Designing a minibinder for a lipoate–protein ligase from Thermoprotei

The site on this lipoate–protein ligase from Thermoprotei poses a mixed chemical problem. Aromatic and aliphatic side chains, which are best shielded from water, lie beside acidic and basic ones, which need water or a polar partner. Between them run stretches of exposed backbone that offer hydrogen bonds. A binder must cover the nonpolar surface without stranding the polar groups.

Target sequence: MNNSIKKSITHRVPGGKTLKIDAEFKDDVIVDIVISGDFFAYPEEGIEMLENDLKGKTINEAIRIIDDYRDKIELLGISLDNIKNLLIEIFRGES

Starting binder, 87 residues: NKGLKMRPFDWELEAKAEGAEEGAKWLLSLIFEAYEKYKDDEKVLESIREVVRELFYYFEDYREEILELLEEIGDEEFYNFVMEALQ

Modelled complex:
């Protein structure tokens, strides 16, 4: 039996910004993650690269990886801090 | 040659949601920001054209409001870019 937990959180402002994180956790480790919403990423692989780098990481490792992405990708519509804060929120909701 | 990508997003749901008119305007403003930033990159411009087409397709009920904002932006090159993407 799979001991992982799937969680989803959407941060939506009426009339605008939507950021959604779908994450699967096993203990404090990210097994899988999808980051979606109405924003642009440059280069086009940027968020997929981030998603792949977050797989297999603890939440604390993930926070540092997201911070390192400030030099690797550009986002329009939302920020890496928005992603980081939402990821922390979804993790804290695991009780 | 690098590209720009809009993340997966439920266009149909958002076009019917509360605040969809303001959402359409926000999306056009986001498109303009991307256009201004990357307008020298043809691969990026083609991605932006696709997003323009999705905006006008899914948010068709707000076409007049989108066009009003497009005129308020007042950028002739961007206006032509949008209209050409919709041809």
């Amino acid at each position: 039996m799979n001991n992982s937990i799937k969680k989803s959180i959407t941060h939506r402002v009426p009339g605008g910004k939507t950021l959604k994180i779908d994450a699967e956790f096993k203990d404090d480790v990210i097994v899988d993650i999808v980051i979606s919403g109405d924003f642009f990423a440059y280069p086009e692989e940027g968020i997929e690269m981030l998603e792949n780098d977050l797989k297999g990481k603890t939440i604390n490792e993930a926070i540092r990886i997201i911070d390192d992405y400030r030099d690797k990708i550009e986002l329009l519509g939302i920020s890496l801090d928005n992603i980081k804060n939402l990821l922390i929120e979804i993790f804290r909701g695991e009780s | 040659n690098k590209g720009l990508k809009m993340r997966p997003f439920d266009w149909e749901l958002e076009a019917k949601a509360e605040g969809a008119e303001e959402g359409a305007k926000w999306l056009l403003s986001l498109i303009f920001e991307a256009y201004e930033k990357y307008k020298d990159d043809e691969k990026v411009l083609e991605s932006i054209r696709e997003v323009v087409r999705e905006l006008f397709y899914y948010f068709e009920d707000y076409r007049e409001e989108i066009l009003e904002l497009l005129e308020e932006i007042g950028d002739e090159e961007f206006y032509n870019f949008v209209m050409e993407a919709l041809q």

All structures here are computed, and each change in binding reflects how a predictive model rates the interface, not a measurement.

The starting binder lays its N-terminal loop along the target's backbone and brings three helices to the site. Each variant is made from, and compared with, the best design so far, called the reference.

1. L30K probably leaves the binder holding the target far less tightly, according to the prediction. In the reference, L30 of the binder's second helix rests against the target's F40 and L76. With lysine there, the model finds no reliable arrangement of the complex. The likely cause is the cost of burying a charge against nonpolar side chains, and the starting design remains the reference.

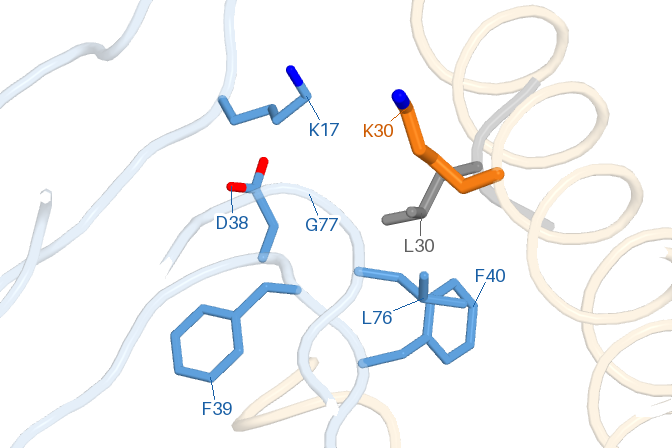
Binder L30K near target F40 and L76, with the old side chain gray, the new one orange and target residues blue. Only one of the repeated predictions is pictured each time, with dashes for its possible hydrogen bonds; the text counts only contacts that most of the models share.

2. Against the reference, E22W, L27F, L30K and K43Q together are predicted to make a much poorer binder. The original residues touch the target's G15, D38, F40 and L76, and binder K43 pairs with its E44. No dependable complex emerges for the variant. Since L30K alone has the same effect, little can be learned about its companions, and none is kept.

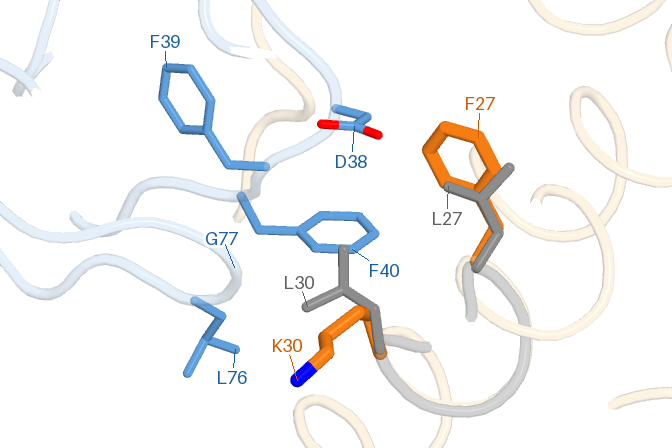
Binder L30K and L27F beside target D38, F40 and L76.

3. On this prediction, V51T would make binding stronger. Threonine has nearly the shape of valine and, from the third helix, still touches the target's F40. The differences appear in the binder's loop: M6 gains target F39, F9 gains target T18, and R7 takes over from P8 a backbone hydrogen bond to target G37, while contacts with target P43 and S36 lapse. The local contact does not explain the gain. This variant becomes the reference.

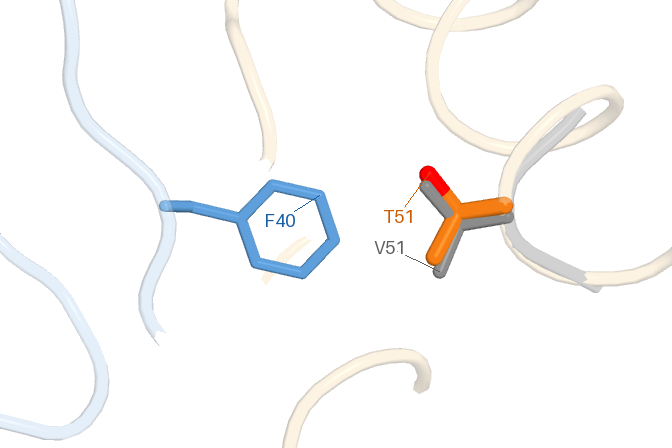
Binder V51T next to target F40.

4. M6E, R7Y, F9R and E14K probably loosen the modelled binding greatly. The binder's Y7 keeps the backbone hydrogen bonds to target G37 and F39 but cannot form arginine's salt bridges with target E48 and E51. Binder E6 retains only target F40, and R9 gives up phenylalanine's contacts with target T18, K20 and G37. In the first helix, K14 turns a repulsion from target D38 into a salt bridge, but the losses in the loop seem to outweigh it. The reference stands.

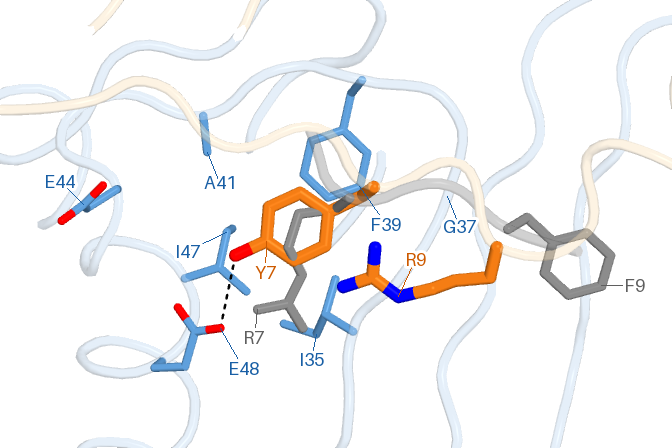
Binder R7Y and F9R with target G37, F39, I47 and E48.

5. Compared with the reference, K5N, P8T, W26Y and K43R are predicted to give a far poorer binder. Neutral N5 keeps its backbone bond to target A41 but loses the salt bridge to target E48, as does the binder's R7. The smaller ring of binder Y26 no longer reaches target D38 or G77. Binder T8 adds a backbone bond to target G37, and R43 still pairs with target E44. Lost charge pairing may matter, though no substitution is isolated, and all are discarded.

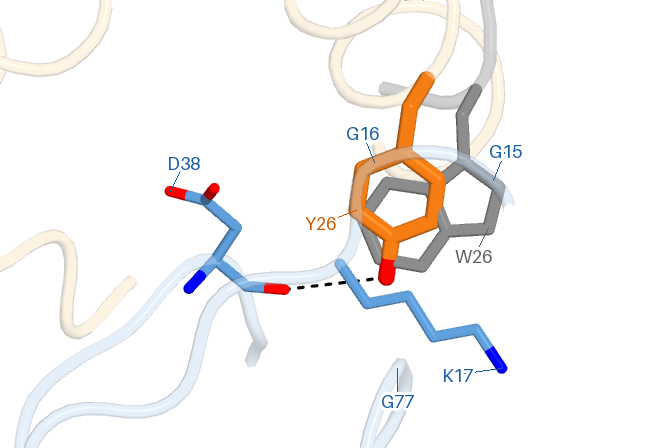
Binder W26Y among target G15, G16, K17, D38 and G77.

6. By the model's account, K2A, R7E, L13Y and E14K would make binding much weaker. Binder E7 only grazes target S36 and G37, having lost arginine's backbone bonds and salt bridges. A carboxylate is plausibly repelled by the target's E48 and E51. Binder A2 touches target Y42, Y13 makes no lasting contact, and K14 again pairs with target D38. The reference is unchanged.

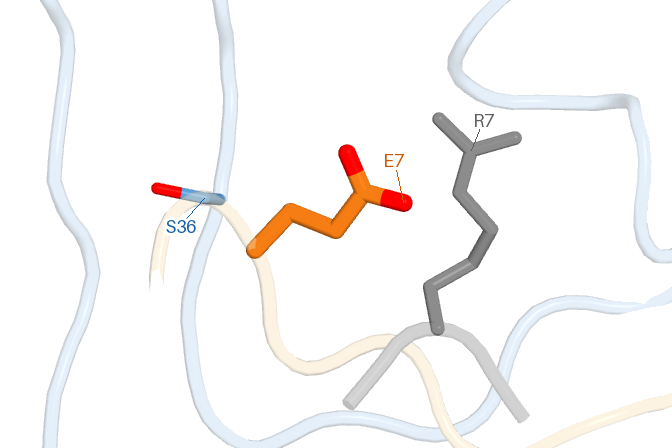
Binder R7E near target S36, with the old binder laid onto the new pose.

7. L4I, E14K, W26Y and V44A probably tighten binding, as modelled. Binder I4 keeps target F40 and Y42 and adds A41. Binder K14 replaces an acid that lay close to target D38, forming a salt bridge with it and hydrogen bonds to target T18 and the backbone of G16. Binder Y26 trades target D38 and G77 for G15, while A44 loses target Y42 and R7 loses target F39. The charge reversal is an attractive explanation, but it is not tested alone here. All four substitutions enter the reference.

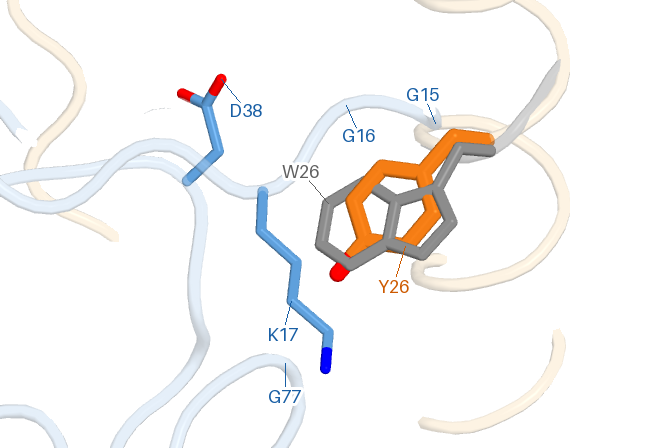
Binder W26Y alongside target G15, G16 and K17.

8. Against this reference, K5R, F9S, Y26E and A34R are predicted to leave a much poorer binder. No convincing complex is found, so only the old contacts offer clues. Binder K5 pairs with target E48, the rings of F9 and Y26 cover target strand and loop residues, and A34 sits against target F40. Removing both rings while pushing a long, charged side chain toward F40 could well disrupt the fit. None is retained.

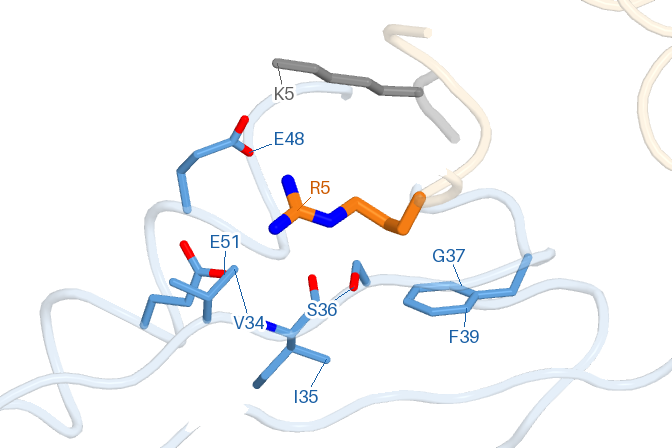
Binder K5R near target E48 and E51, with the variant laid onto the earlier design's pose.

9. On this prediction, G23D would make binding about the same. Glycine in the binder's second helix makes no steady contact, whereas aspartate forms a salt bridge with target R12 and a hydrogen bond to the backbone of target G15. However, binder D10 loses its own bridge to R12, along with its unfavorable closeness to target D38, and binder Y26 leaves target K17. Gains and losses may simply cancel. The reference keeps its glycine.

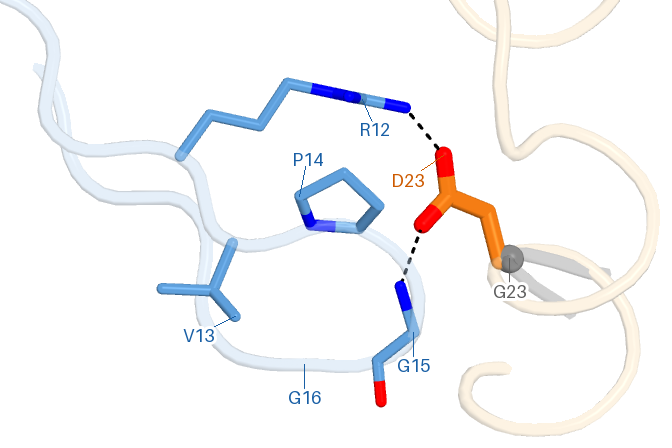
Binder G23D facing target R12 and G15.

10. With I4T, R7E, L30T and I31M, the computed binding is probably far less tight. In the reference, binder I4, L30 and I31 all lie against target F40, and R7 pairs with target E48 and E51. The variant yields no trustworthy complex. It both shrinks the nonpolar cover over F40 and sets an acid among acids, either of which might be responsible. It is set aside.

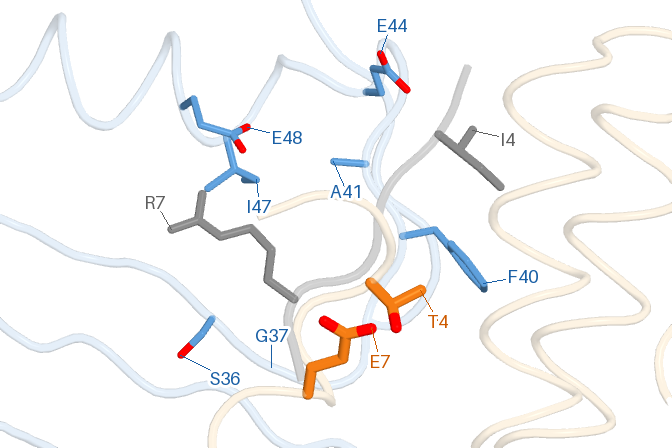
Binder R7E and I4T near target F40 and E48, with the variant laid onto the earlier design's pose.

11. Relative to the reference, R7H, L30M, Y38F and D41E are predicted to produce a far poorer binder. Binder H7 lies against target F39 and I47, but this shorter, mostly neutral side chain forms no salt bridges. Binder M30 keeps target F40 and exchanges L76 for D38 and F39. Binder F38 also leaves L76 and, lacking a hydroxyl, cannot hydrogen bond to target E74. Position 41 of the binder only brushes target Y42 either way. These chemically modest changes remove several specific interactions, and none is kept.

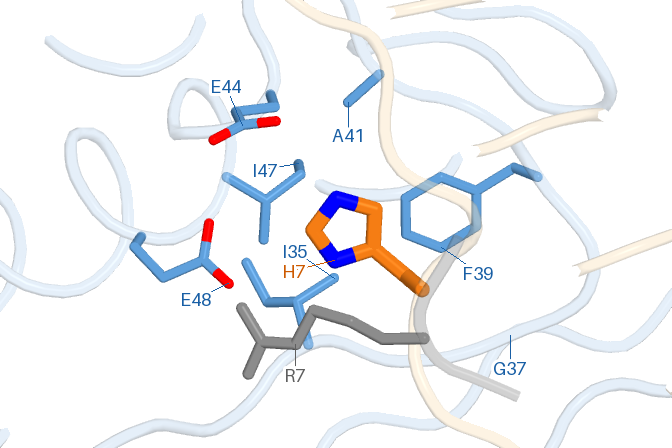
Binder R7H with target F39, I47 and E48.

12. In the model, S47Q would make binding weaker. Serine in the binder's third helix has no regular partner, and the longer glutamine reaches target E44 with a hydrogen bond. Other contacts shift: binder Y26 and D41 gain hydrogen bonds, while I4, R7 and F9 lose contacts with target A41, G37 and T10, respectively. The new bonds may come at the expense of the loop's fit. Serine stays.

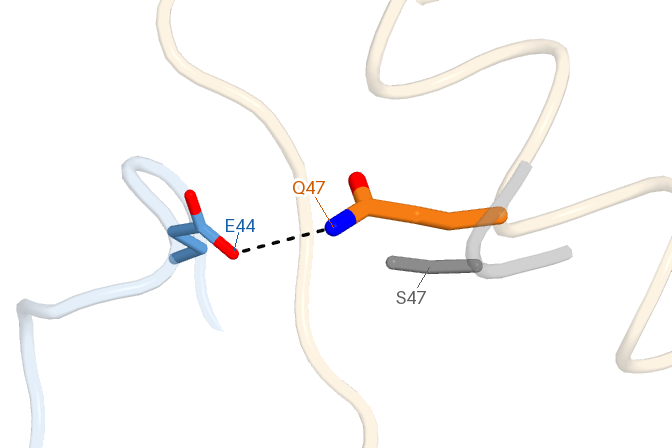
Binder S47Q beside target E44.

13. K2A, G3D, R7A and K43N probably leave a much looser modelled complex. Binder A7 contacts target F39 but cannot pair with E48 or E51, and binder K5 also loses E48. Around target E44, binder A2 loses a backbone bond, N43 loses the salt bridge, and D3 brings a like charge close. Together the substitutions strip positive charge from a surface facing glutamates, which likely explains the decline. The reference is retained.

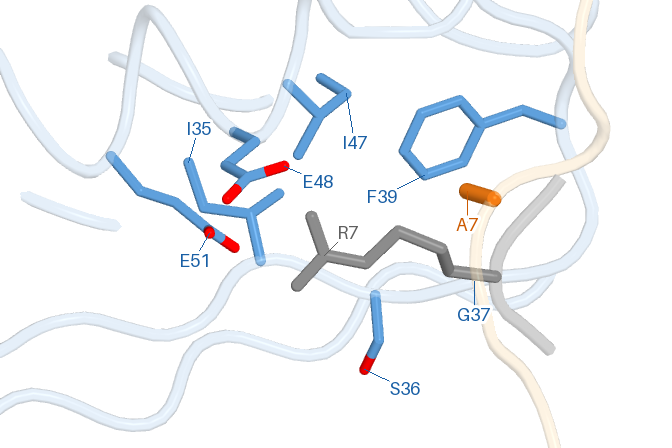
Binder R7A with target F39, E48 and E51.

14. Against the reference, A17S, G23D, L28F and I48L are predicted to make a better binder. Unlike the isoleucine it replaces, L48 in the binder's third helix reaches target F40. Binder D23 again engages target R12 and G15, and Y26 again leaves target K17. Binder S17 and F28 have no steady target contact, so any effect of theirs is presumably indirect. Since G23D alone makes little difference, the gain seems to need at least one of the others, perhaps L48. All four are carried forward.

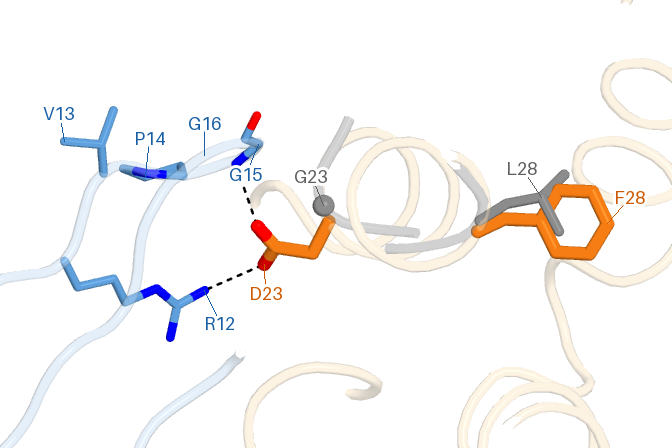
Binder G23D and L28F, with target R12 and G15.

15. On this prediction, K14N would make binding weaker. The binder's lysine forms a salt bridge with target D38 and a hydrogen bond with target T18, and it lies against target R12 despite their like charges. Shorter, neutral asparagine keeps none of these contacts. This single substitution suggests that lysine's reach and charge are worth more than the repulsion costs, and K14 remains.

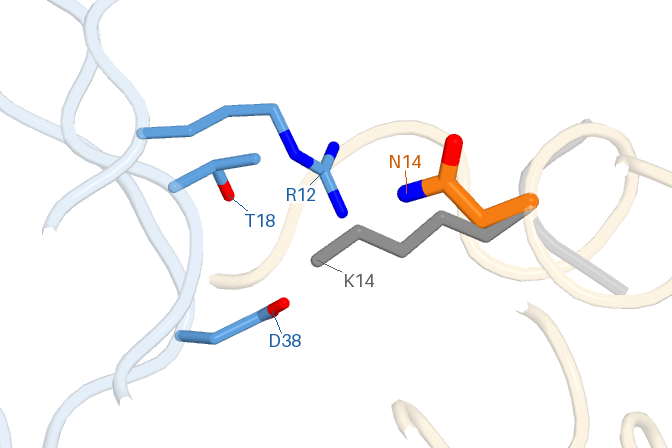
Binder K14N among target R12, T18 and D38.

16. K2T, E22T, L27V and K37T probably weaken the predicted binding greatly. Binder T2 scarcely meets target Y42 and P43, on which lysine rests, and loses the backbone bond to target E44. Binder T37 forfeits the salt bridge to target E74. Binder V27 still touches target D38, and T22 loses only a faint contact with target G15. The two lysines are the likeliest sources of the loss, though neither is isolated. The reference holds.

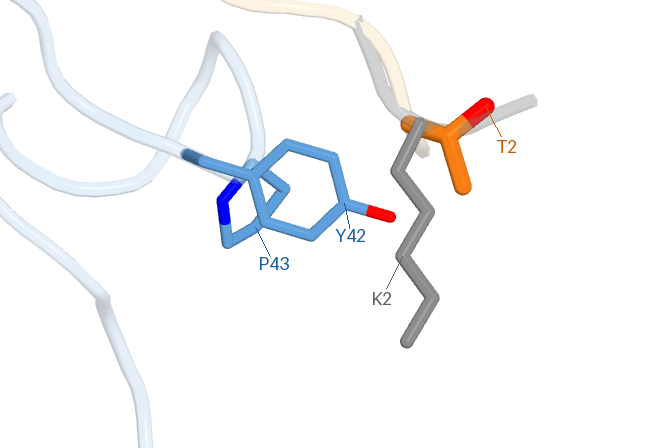
Binder K2T next to target Y42 and P43.

17. Compared with the reference, E22Y is predicted to leave a poorer binder. Tyrosine in the binder's second helix settles against target G15, which glutamate hardly reaches. Binder Y26 regains target K17, while K14 slips off target R12. These small shifts do not account for the decline, and glutamate is kept.

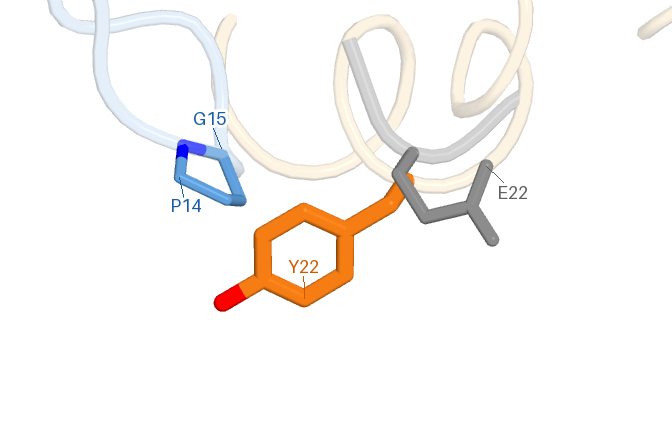
Binder E22Y by target P14 and G15.

The best design overall is variant 14, which carries L4I, E14K, A17S, G23D, W26Y, L28F, V44A, I48L and V51T. Its complex is modelled with confidence, and it is predicted to bind far better than the starting design.

Final sequence: NKGIKMRPFDWELKAKSEGAEEDAKYLFSLIFEAYEKYKDDEKALESLRETVRELFYYFEDYREEILELLEEIGDEEFYNFVMEALQ

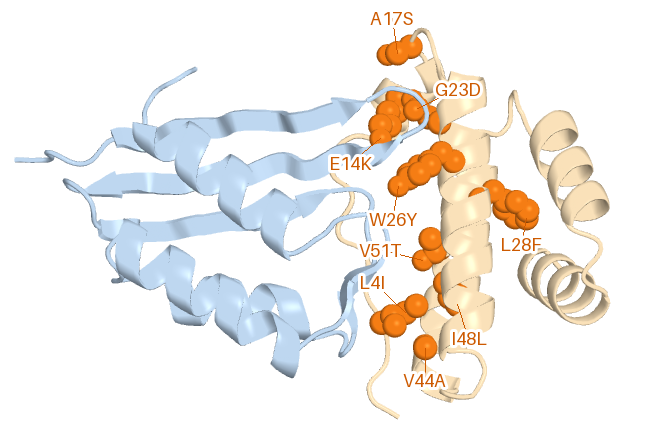
The final complex, with the target pale blue, the binder pale orange and side chains that differ from the start shown as orange spheres.

For this target, the predictions favor an uncharged, largely nonpolar enclosure around its F40, built from binder I4, M6, L30, I31, A34, L48 and T51. Leucine suits position 30, where it also covers target L76 and where lysine alone is enough to lose a reliable complex. Threonine is preferred to valine at position 51. The binder's N-terminal loop should keep its backbone bonds to target G37, A41 and E44, with aromatic F9 lying across the neighboring strands.

Around this core, the predictions favor long, basic binder side chains facing the target's acids: R7 toward E51, K14 toward D38, K37 toward E74 and K43 toward E44, with the hydroxyl of Y38 also reaching E74. Only K14 is supported by a single substitution. Every variant that replaces R7 fares far worse, although each carries other changes too. Binder D23 suits target R12 but brings no clear gain by itself.

The changes to avoid are charge against the target's F40, acids facing its glutamates, and shortening of the binder's basic side chains. Added contacts at the edge are no guarantee either, since both Q47 and Y22 give the binder more contact at their own positions yet weaken predicted binding.